The target is a DUF306 domain-containing protein from Alphaproteobacteria.

Target sequence: MKSIFFLLIFFTFSLNAKELTFKSTGKLIRNEVTEFPDGGKFISFKHEGGFETNIGKYGRYQCNGSILYNKQSALENMFFACRNIDQNGDIFISMGKRKKGSDLDRAVGQTNIIDAEGFWKNYIGYKCTYSVVYVEEIVFSPVKCKN

Starting minibinder sequence: SSSSFDANDDKTVDEFIEDAEDAIDLLQDSVEDGEYSKEVAVDLLEYLIHVVEEYLENYEKKDDSDDEDIEELEKLLKYVNSLIQKYEDEIEEE

All structures and binding outcomes here are computed predictions, with no experimental measurements behind them.

## Variant 1: D19K, Y36R

Binder Asp19 touches target Gln110 and forms a salt bridge with Lys127. Binder Tyr36 hydrogen-bonds to target Ser131 and rests against Val133 and Pro142. Would D19K with Y36R be a gain or a loss for predicted binding?

Result: A large loss. The binder can no longer be placed reliably, so the starting design stays. Plausibly, the lysine repels target Lys127, while arginine replaces a well-seated ring with a flexible, charged chain.

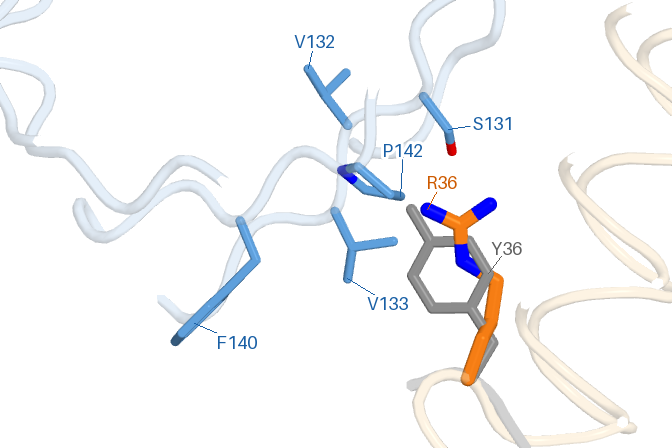
Y36R, overlaid on the earlier pose near target Ser131, Val133 and Pro142, with the old side chain gray, the new one orange and target residues blue. These views use one predicted model apiece and draw its polar contacts as dashes; some don't hold up in repeat predictions, and the text doesn't count them.

## Variant 2: A7F, D10E

In the binder's opening loop, Ala7 grazes target Lys97 and Lys99, while binder Asp10 has no lasting contact. Does the A7F, D10E variant show enhanced predicted affinity over the starting design?

Result: Yes, enhanced, and both substitutions are kept. The binder shifts, and its Phe7 lightly meets target Phe79 as well as both lysines. Binder Glu10 remains unengaged. The aromatic contact may help, but neither substitution is tested alone.

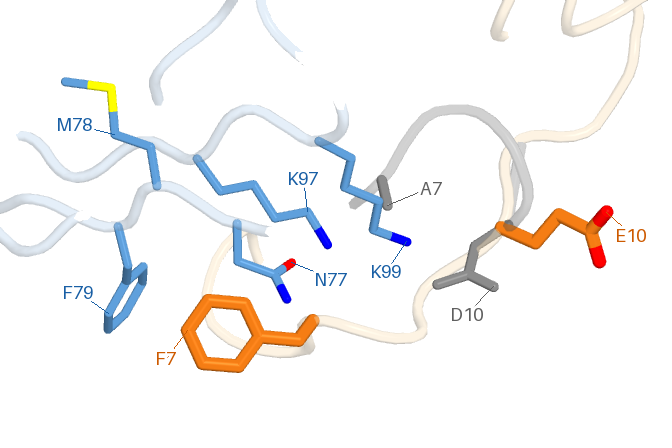
A7F and D10E near target Phe79, Lys97 and Lys99, with the old binder overlaid on the new pose.

## Variant 3: F5K, V40F

Binder Phe5 now lies against target Met95 and Ile114. Val40, in the binder's second helix, brushes target Arg106 and Val133. What would you expect F5K with V40F to do to binding?

Result: A steep predicted decline, and the variant is dropped. Binder Lys5 holds no contact. Binder Phe40 presses on target Val133 and binder Tyr47 reaches target Arg106, but binder Leu27 leaves target Val108. Both the lost nonpolar contact and the added bulk could contribute.

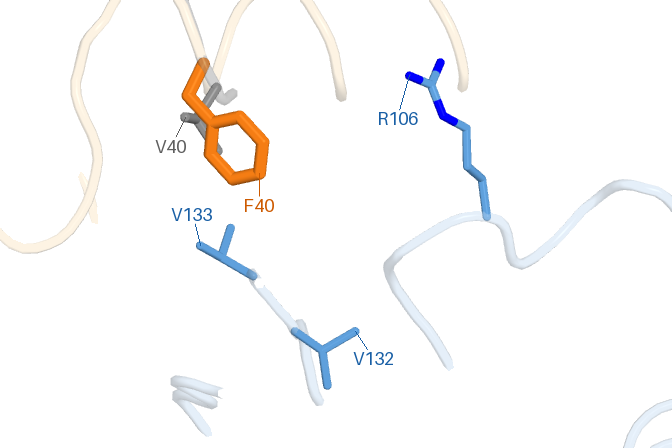
V40F beside target Arg106, Val132 and Val133.

## Variant 4: D19E, V40P, L44Y

Binder Asp19 pairs with target Lys127, binder Val40 skims target Arg106 and Val133, and binder Leu44 sits on target Arg106 and Ala107. Do D19E, V40P and L44Y together improve predicted affinity?

Result: No, it drops sharply, and none is kept. No dependable pose emerges to show why. Proline may disrupt the second helix, since it lacks a backbone hydrogen-bond donor, and tyrosine may be too large for the leucine's place.

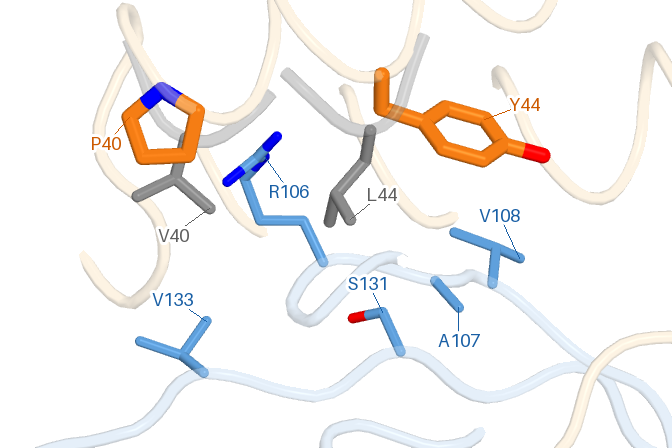
L44Y and V40P near target Arg106, Ala107, Val108 and Val133.

## Variant 5: D19N, A23P, Y36R

In the binder's first helix, Asp19 bridges to target Lys127, and Ala23 just reaches target Val108 and Thr129. Binder Tyr36 covers target Ser131, Val133 and Pro142. Do D19N, A23P and Y36R weaken or strengthen the modelled grip?

Result: They weaken it greatly and are discarded. The binder's placement is again uncertain. Removing a charge, straining a helix and losing a ring are all possible causes.

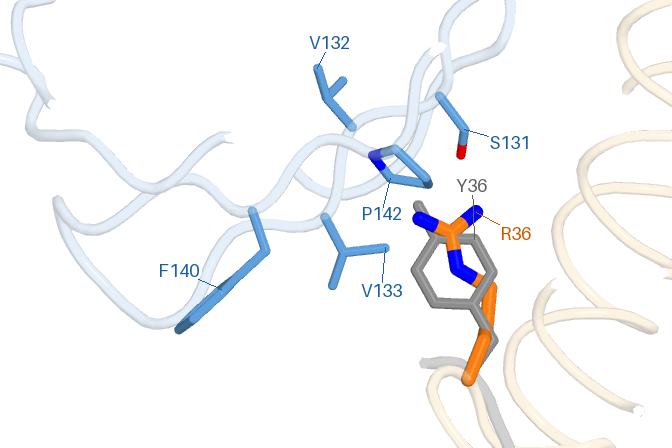
Y36R, overlaid on the earlier pose, near target Ser131, Val133 and Pro142.

## Variant 6: S4D, A23P

Binder Ser4 has no stable partner, and binder Ala23 lightly touches target Val108 and Thr129. Is S4D with A23P bad news for predicted binding?

Result: Yes, it suffers, and the pair is set aside. Binder Asp4 grazes target Lys97 and Asn112, and binder Pro23 settles against target Val108 and Thr129. Binder Tyr47 gains target Ala107, Val108 and a hydrogen bond to Arg98. However, binder Glu18 loses its salt bridge to target Lys146, and binder Asp19 leaves target Gln110, suggesting that proline disturbs the first helix.

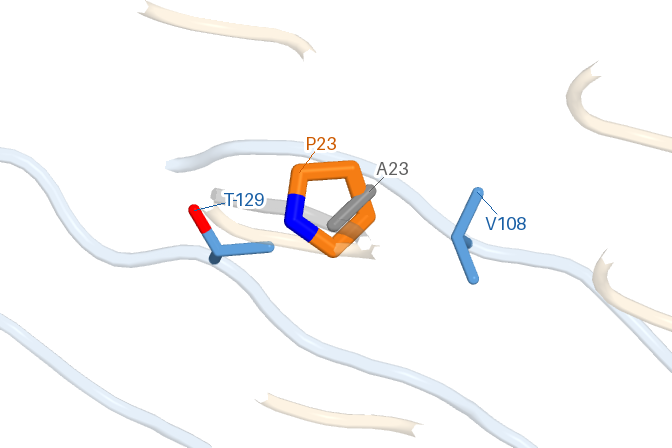
A23P beside target Val108 and Thr129.

## Variant 7: D6S, E35Y

Binder Asp6 brushes target Lys97. Glu35, in the loop after the binder's first helix, forms a salt bridge with target Lys23. Would D6S with E35Y be a predicted gain or loss?

Result: A gain, making this the best design so far. Binder Ser6 has no lasting contact, but binder Tyr35 lies against target Lys23, Phe140 and Pro142. Binder Tyr47 also picks up target Ala107 and Val108. The broader nonpolar contact probably outweighs an exposed salt bridge, though D6S may contribute.

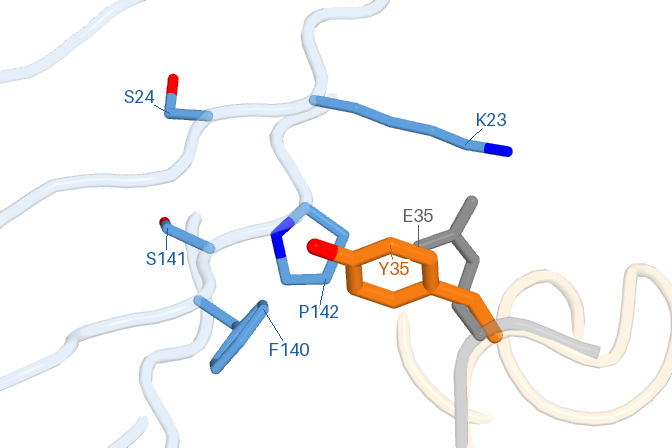
E35Y near target Lys23, Phe140 and Pro142.

## Variant 8: K11R, L26I

Binder Lys11 hydrogen-bonds to target Gln110. Leu26, in the binder's first helix, spans two target strands, at Thr129 to Ser131 and Pro142 to Lys144. Does the K11R, L26I variant show enhanced predicted affinity?

Result: No, diminished, so it is dropped. Binder Arg11 keeps the hydrogen bond and binder Phe7 gains target Asn77, but binder Ile26 misses target Tyr130 and Ser131. Isoleucine branches closer to the backbone, which seems to suit this site less well.

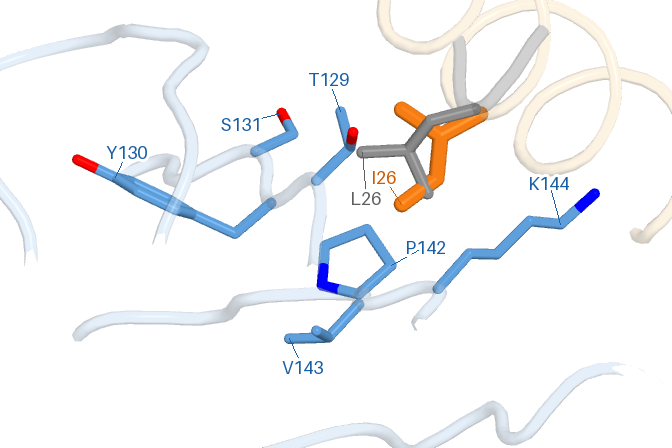
L26I against target Thr129 to Ser131 and Pro142 to Lys144.

## Variant 9: F7A, D9E

Binder Phe7 now rests on target Met95 and Lys97, and binder Asp9 forms a salt bridge with that lysine. What would you anticipate from F7A with D9E?

Result: Essentially no predicted change, and neither is adopted. Binder Ala7 only skims target Phe79 and Lys97, binder Glu9 loses the salt bridge, and binder Asp43 loses its packing against target Arg106. The contacts do not explain the tie, which cautions against crediting Phe7 alone for variant 2.

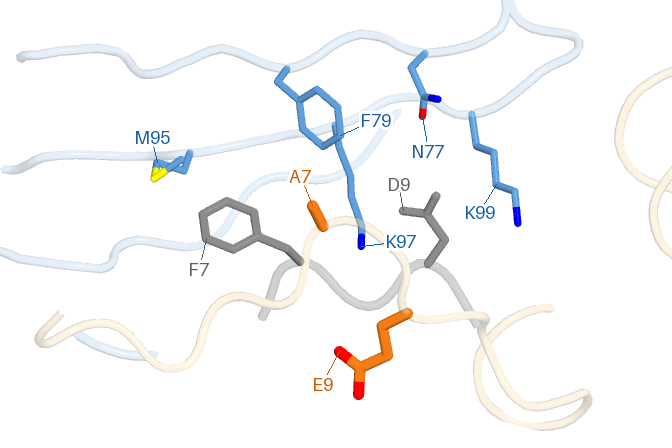
F7A and D9E near target Phe79, Met95 and Lys97.

## Variant 10: D25Y, Y36E

Binder Asp25 makes slight contact with target Lys144, while binder Tyr36 engages target Ser131, Val133 and Pro142. Does D25Y with Y36E improve computed affinity?

Result: No, it falls steeply, and both are rejected. Binder Tyr25 hydrogen-bonds to target Glu19 and joins binder Asp29 in leaning on target Lys144. Binder Glu36, however, retains only a faint touch on target Val133. Losing the ring and its hydrogen bond at position 36 is the likelier cause.

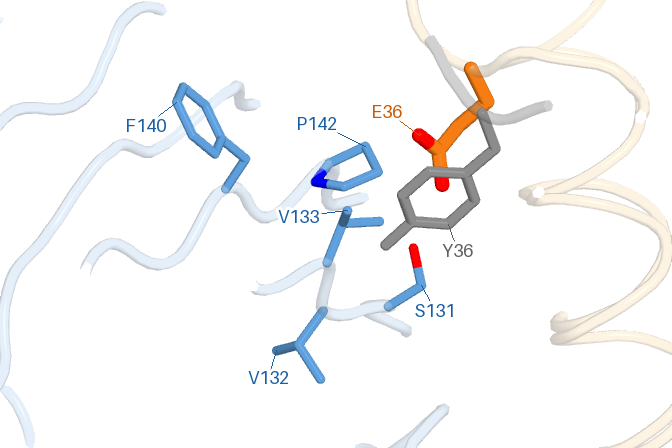
Y36E near target Ser131, Val133 and Pro142.

## Variant 11: Y35F, Y47F

Binder Tyr35 contacts target Lys23, Phe140 and Pro142. Binder Tyr47, in the second helix, hydrogen-bonds to the target backbone at Lys100 and touches Gly101, Ser102, Ala107 and Val108. Do Y35F and Y47F weaken or strengthen the predicted grip?

Result: Neither, and the tyrosines stay. Binder Phe35 keeps its partners and adds target Ser141, suggesting that the ring matters more than the hydroxyl. Binder Phe47 retains only target Gly101 and Ser102. New contacts may compensate: binder Asp33 meets target Lys23, and binder Glu54 pairs with target Lys100.

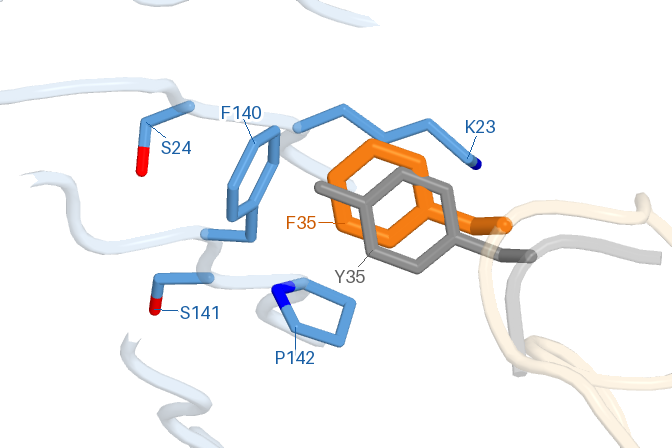
Y35F near target Lys23, Phe140, Ser141 and Pro142.

## Variant 12: F5A, V52A, E54D

Binder Phe5 sits on target Met95 and Ile114, binder Val52 has no steady partner, and binder Glu54 touches target Lys100. Are F5A, V52A and E54D bad news for predicted binding?

Result: No, the news is neutral, and none is carried forward. Binder Ala5 loses contact, binder Asp54 grazes target Gly101 and Ser102, and binder Leu27 and Tyr47 leave target Val108. Why these losses are tolerated is unclear, but Phe5 appears dispensable.

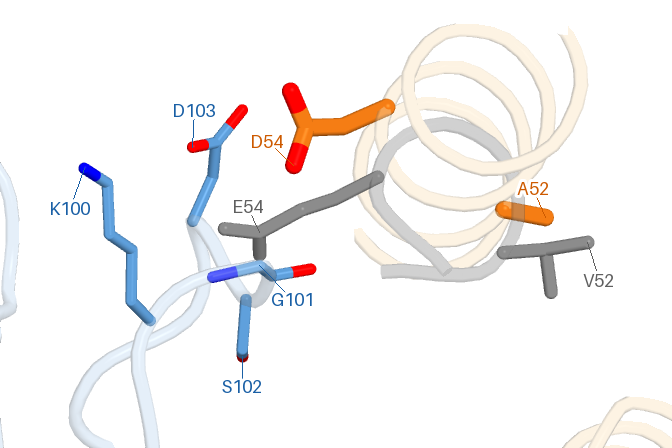
E54D and V52A, with target Lys100 to Asp103.

## Variant 13: A23G, Q28L, V40I

Binder Ala23 now rests on target Val108, binder Gln28 has no lasting contact, and binder Val40 brushes target Val133. Would A23G, Q28L and V40I be a gain or a loss for modelled binding?

Result: A gain, and all three are kept. Binder Gly23 lightly touches target Val108 and Thr129, binder Leu28 stays unengaged, and binder Ile40 grazes target Arg106 and Val133. Elsewhere, binder Leu48 now meets target Val108. The helices may settle more favorably, but the contacts single out no substitution.

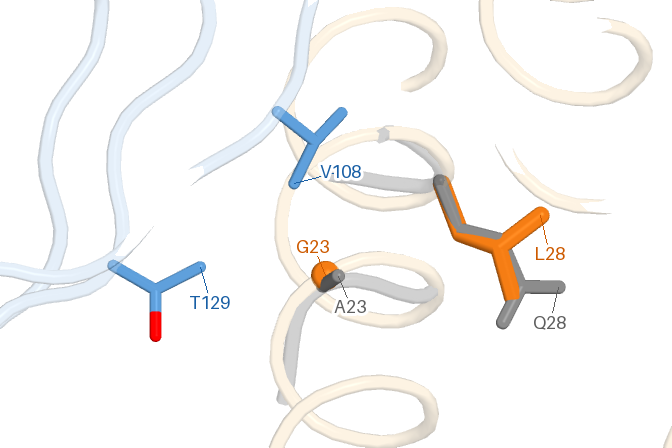
A23G and Q28L, with target Val108 and Thr129.

## Variant 14: S3D, E54D

Binder Ser3 makes no stable contact, and binder Glu54 now only skims target Lys100 and Gly101. Does the S3D, E54D variant show enhanced predicted affinity over the best design so far?

Result: No, comparable, so it is not adopted. Binder Asp3 finds no partner, while binder Asp54 lies against target Lys100. Both positions seem peripheral.

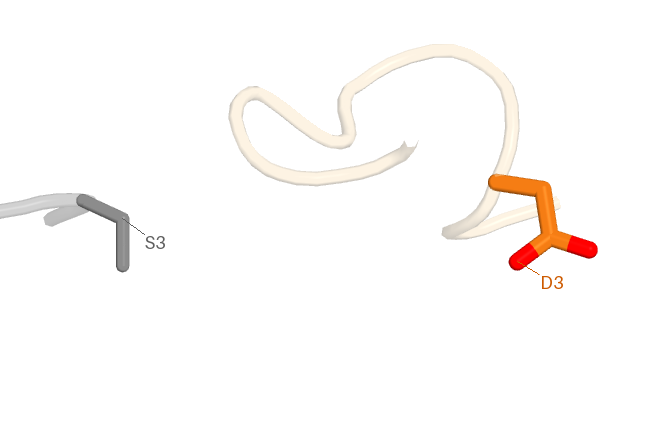
S3D, with the old binder overlaid on the new pose and no target residue near enough to draw.

## Variant 15: S30L, D33E

Late in the binder's first helix, Ser30 just reaches target Pro142, and binder Asp33 brushes target Lys23. What would you expect from S30L with D33E?

Result: A large predicted decline, and both are dropped. Binder Leu30 presses on target Pro142, binder Glu33 loses contact, and the binder shifts. Its Leu26 leaves target Ser131 and Pro142, and its Asp22 leaves target Thr129. The larger side chain at position 30 may wedge the helix away.

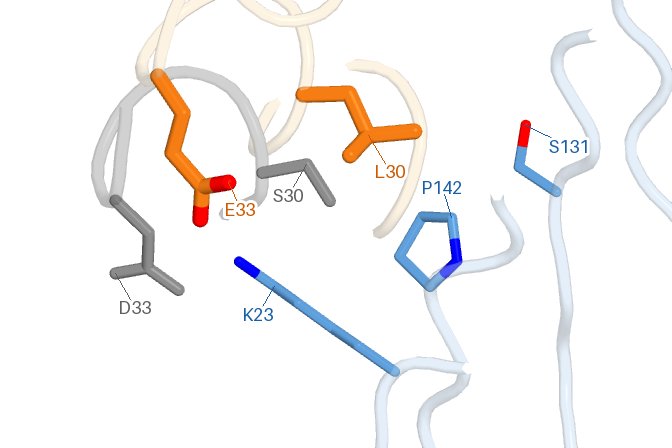
S30L and D33E near target Lys23, Ser131 and Pro142.

## Variant 16: S1N, L27V

Binder Ser1 has no steady partner, while binder Leu27 lies on target Val108. Does S1N with L27V improve predicted affinity?

Result: No, it holds steady, and neither is kept. Binder Asn1 stays free, and the shorter binder Val27 only grazes target Val108. Other contacts may make up the difference, as binder Asp9, Ile40 and Leu44 settle against target Lys99, Val133 and Ser131, respectively.

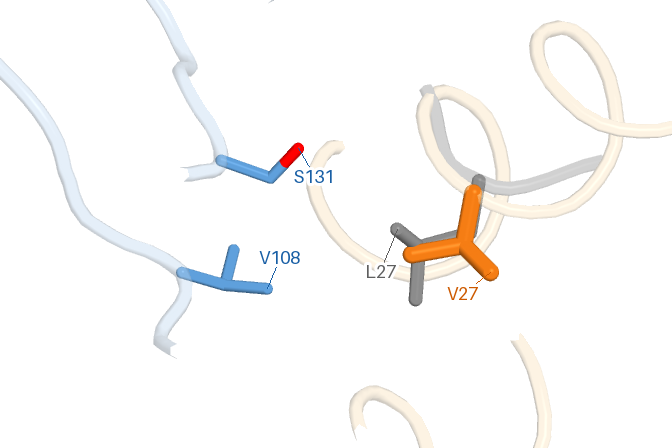
L27V near target Val108 and Ser131.

## Variant 17: S6G, N8S, L26F

Binder Ser6 and Asn8 make no lasting contact, whereas binder Leu26 spans target Thr129 to Ser131 and Pro142 to Lys144. Do S6G, N8S and L26F weaken or strengthen the modelled grip?

Result: They weaken it greatly and are rejected. Binder Gly6 and Ser8 remain unengaged. Binder Phe26 keeps the leucine's partners, but the pose moves. Binder Asp19 gains a backbone hydrogen bond with target Gln110, and binder Tyr36 reaches target Arg106 and the Ala107 backbone. Meanwhile, binder Lys11, Asp22 and Tyr35 lose contacts with target Gln110, Thr129 and Lys23, respectively. The bulky ring probably unseats the binder, though the loop substitutions may contribute.

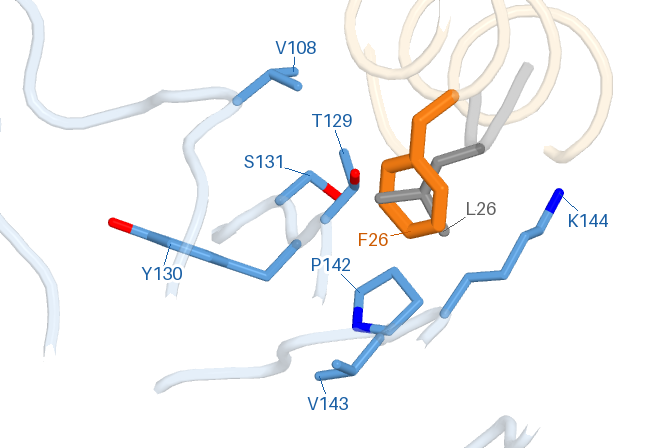
L26F near target Val108, Thr129 to Ser131 and Pro142 to Lys144.

## The final design

Variant 13 is the best overall, with predicted binding far better than at the start. It carries D6S, A7F, D10E, A23G, Q28L, E35Y and V40I, and its interface is modelled with confidence.

Final sequence: SSSSFSFNDEKTVDEFIEDAEDGIDLLLDSVEDGYYSKEIAVDLLEYLIHVVEEYLENYEKKDDSDDEDIEELEKLLKYVNSLIQKYEDEIEEE

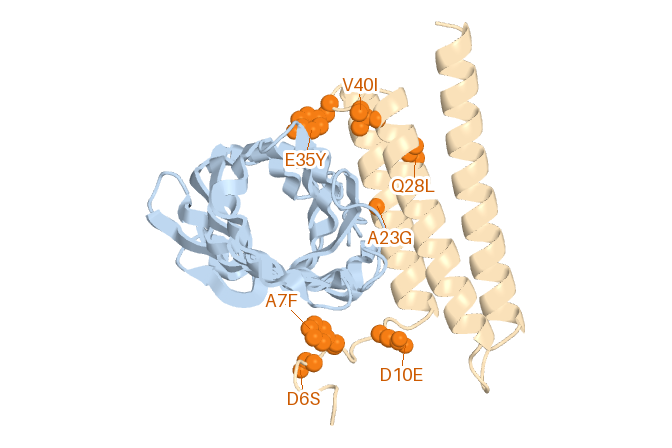
The final complex, with the target pale blue, the binder pale orange and side chains that differ from the start as orange spheres.

## What this target wants

Because every variant combines substitutions, preferences at single positions are inferences. The predictions favor nonpolar side chains fitted across the target's strands: binder Leu26 between the Thr129 and Pro142 strands, binder Tyr36 on target Ser131, Val133 and Pro142, and an aromatic ring at binder position 35 beside target Lys23 and Pro142. Binder Leu27, Leu44, Tyr47 and Leu48 cover the target stretch from Arg106 to Val108.

Around this core, the favored designs meet positive charges with acidic side chains. Binder Glu18 and Asp22 pair with target Lys146, while binder Asp19, Asp29 and Asp43 pair with target Lys127, Lys144 and Arg106, respectively. The binder's opening loop appears more forgiving.

The predictions also favor small residues at binder positions 23 and 30, and valine or isoleucine at 40. They argue against proline within the contacting helices, isoleucine or phenylalanine at 26, and a charged replacement for Tyr36.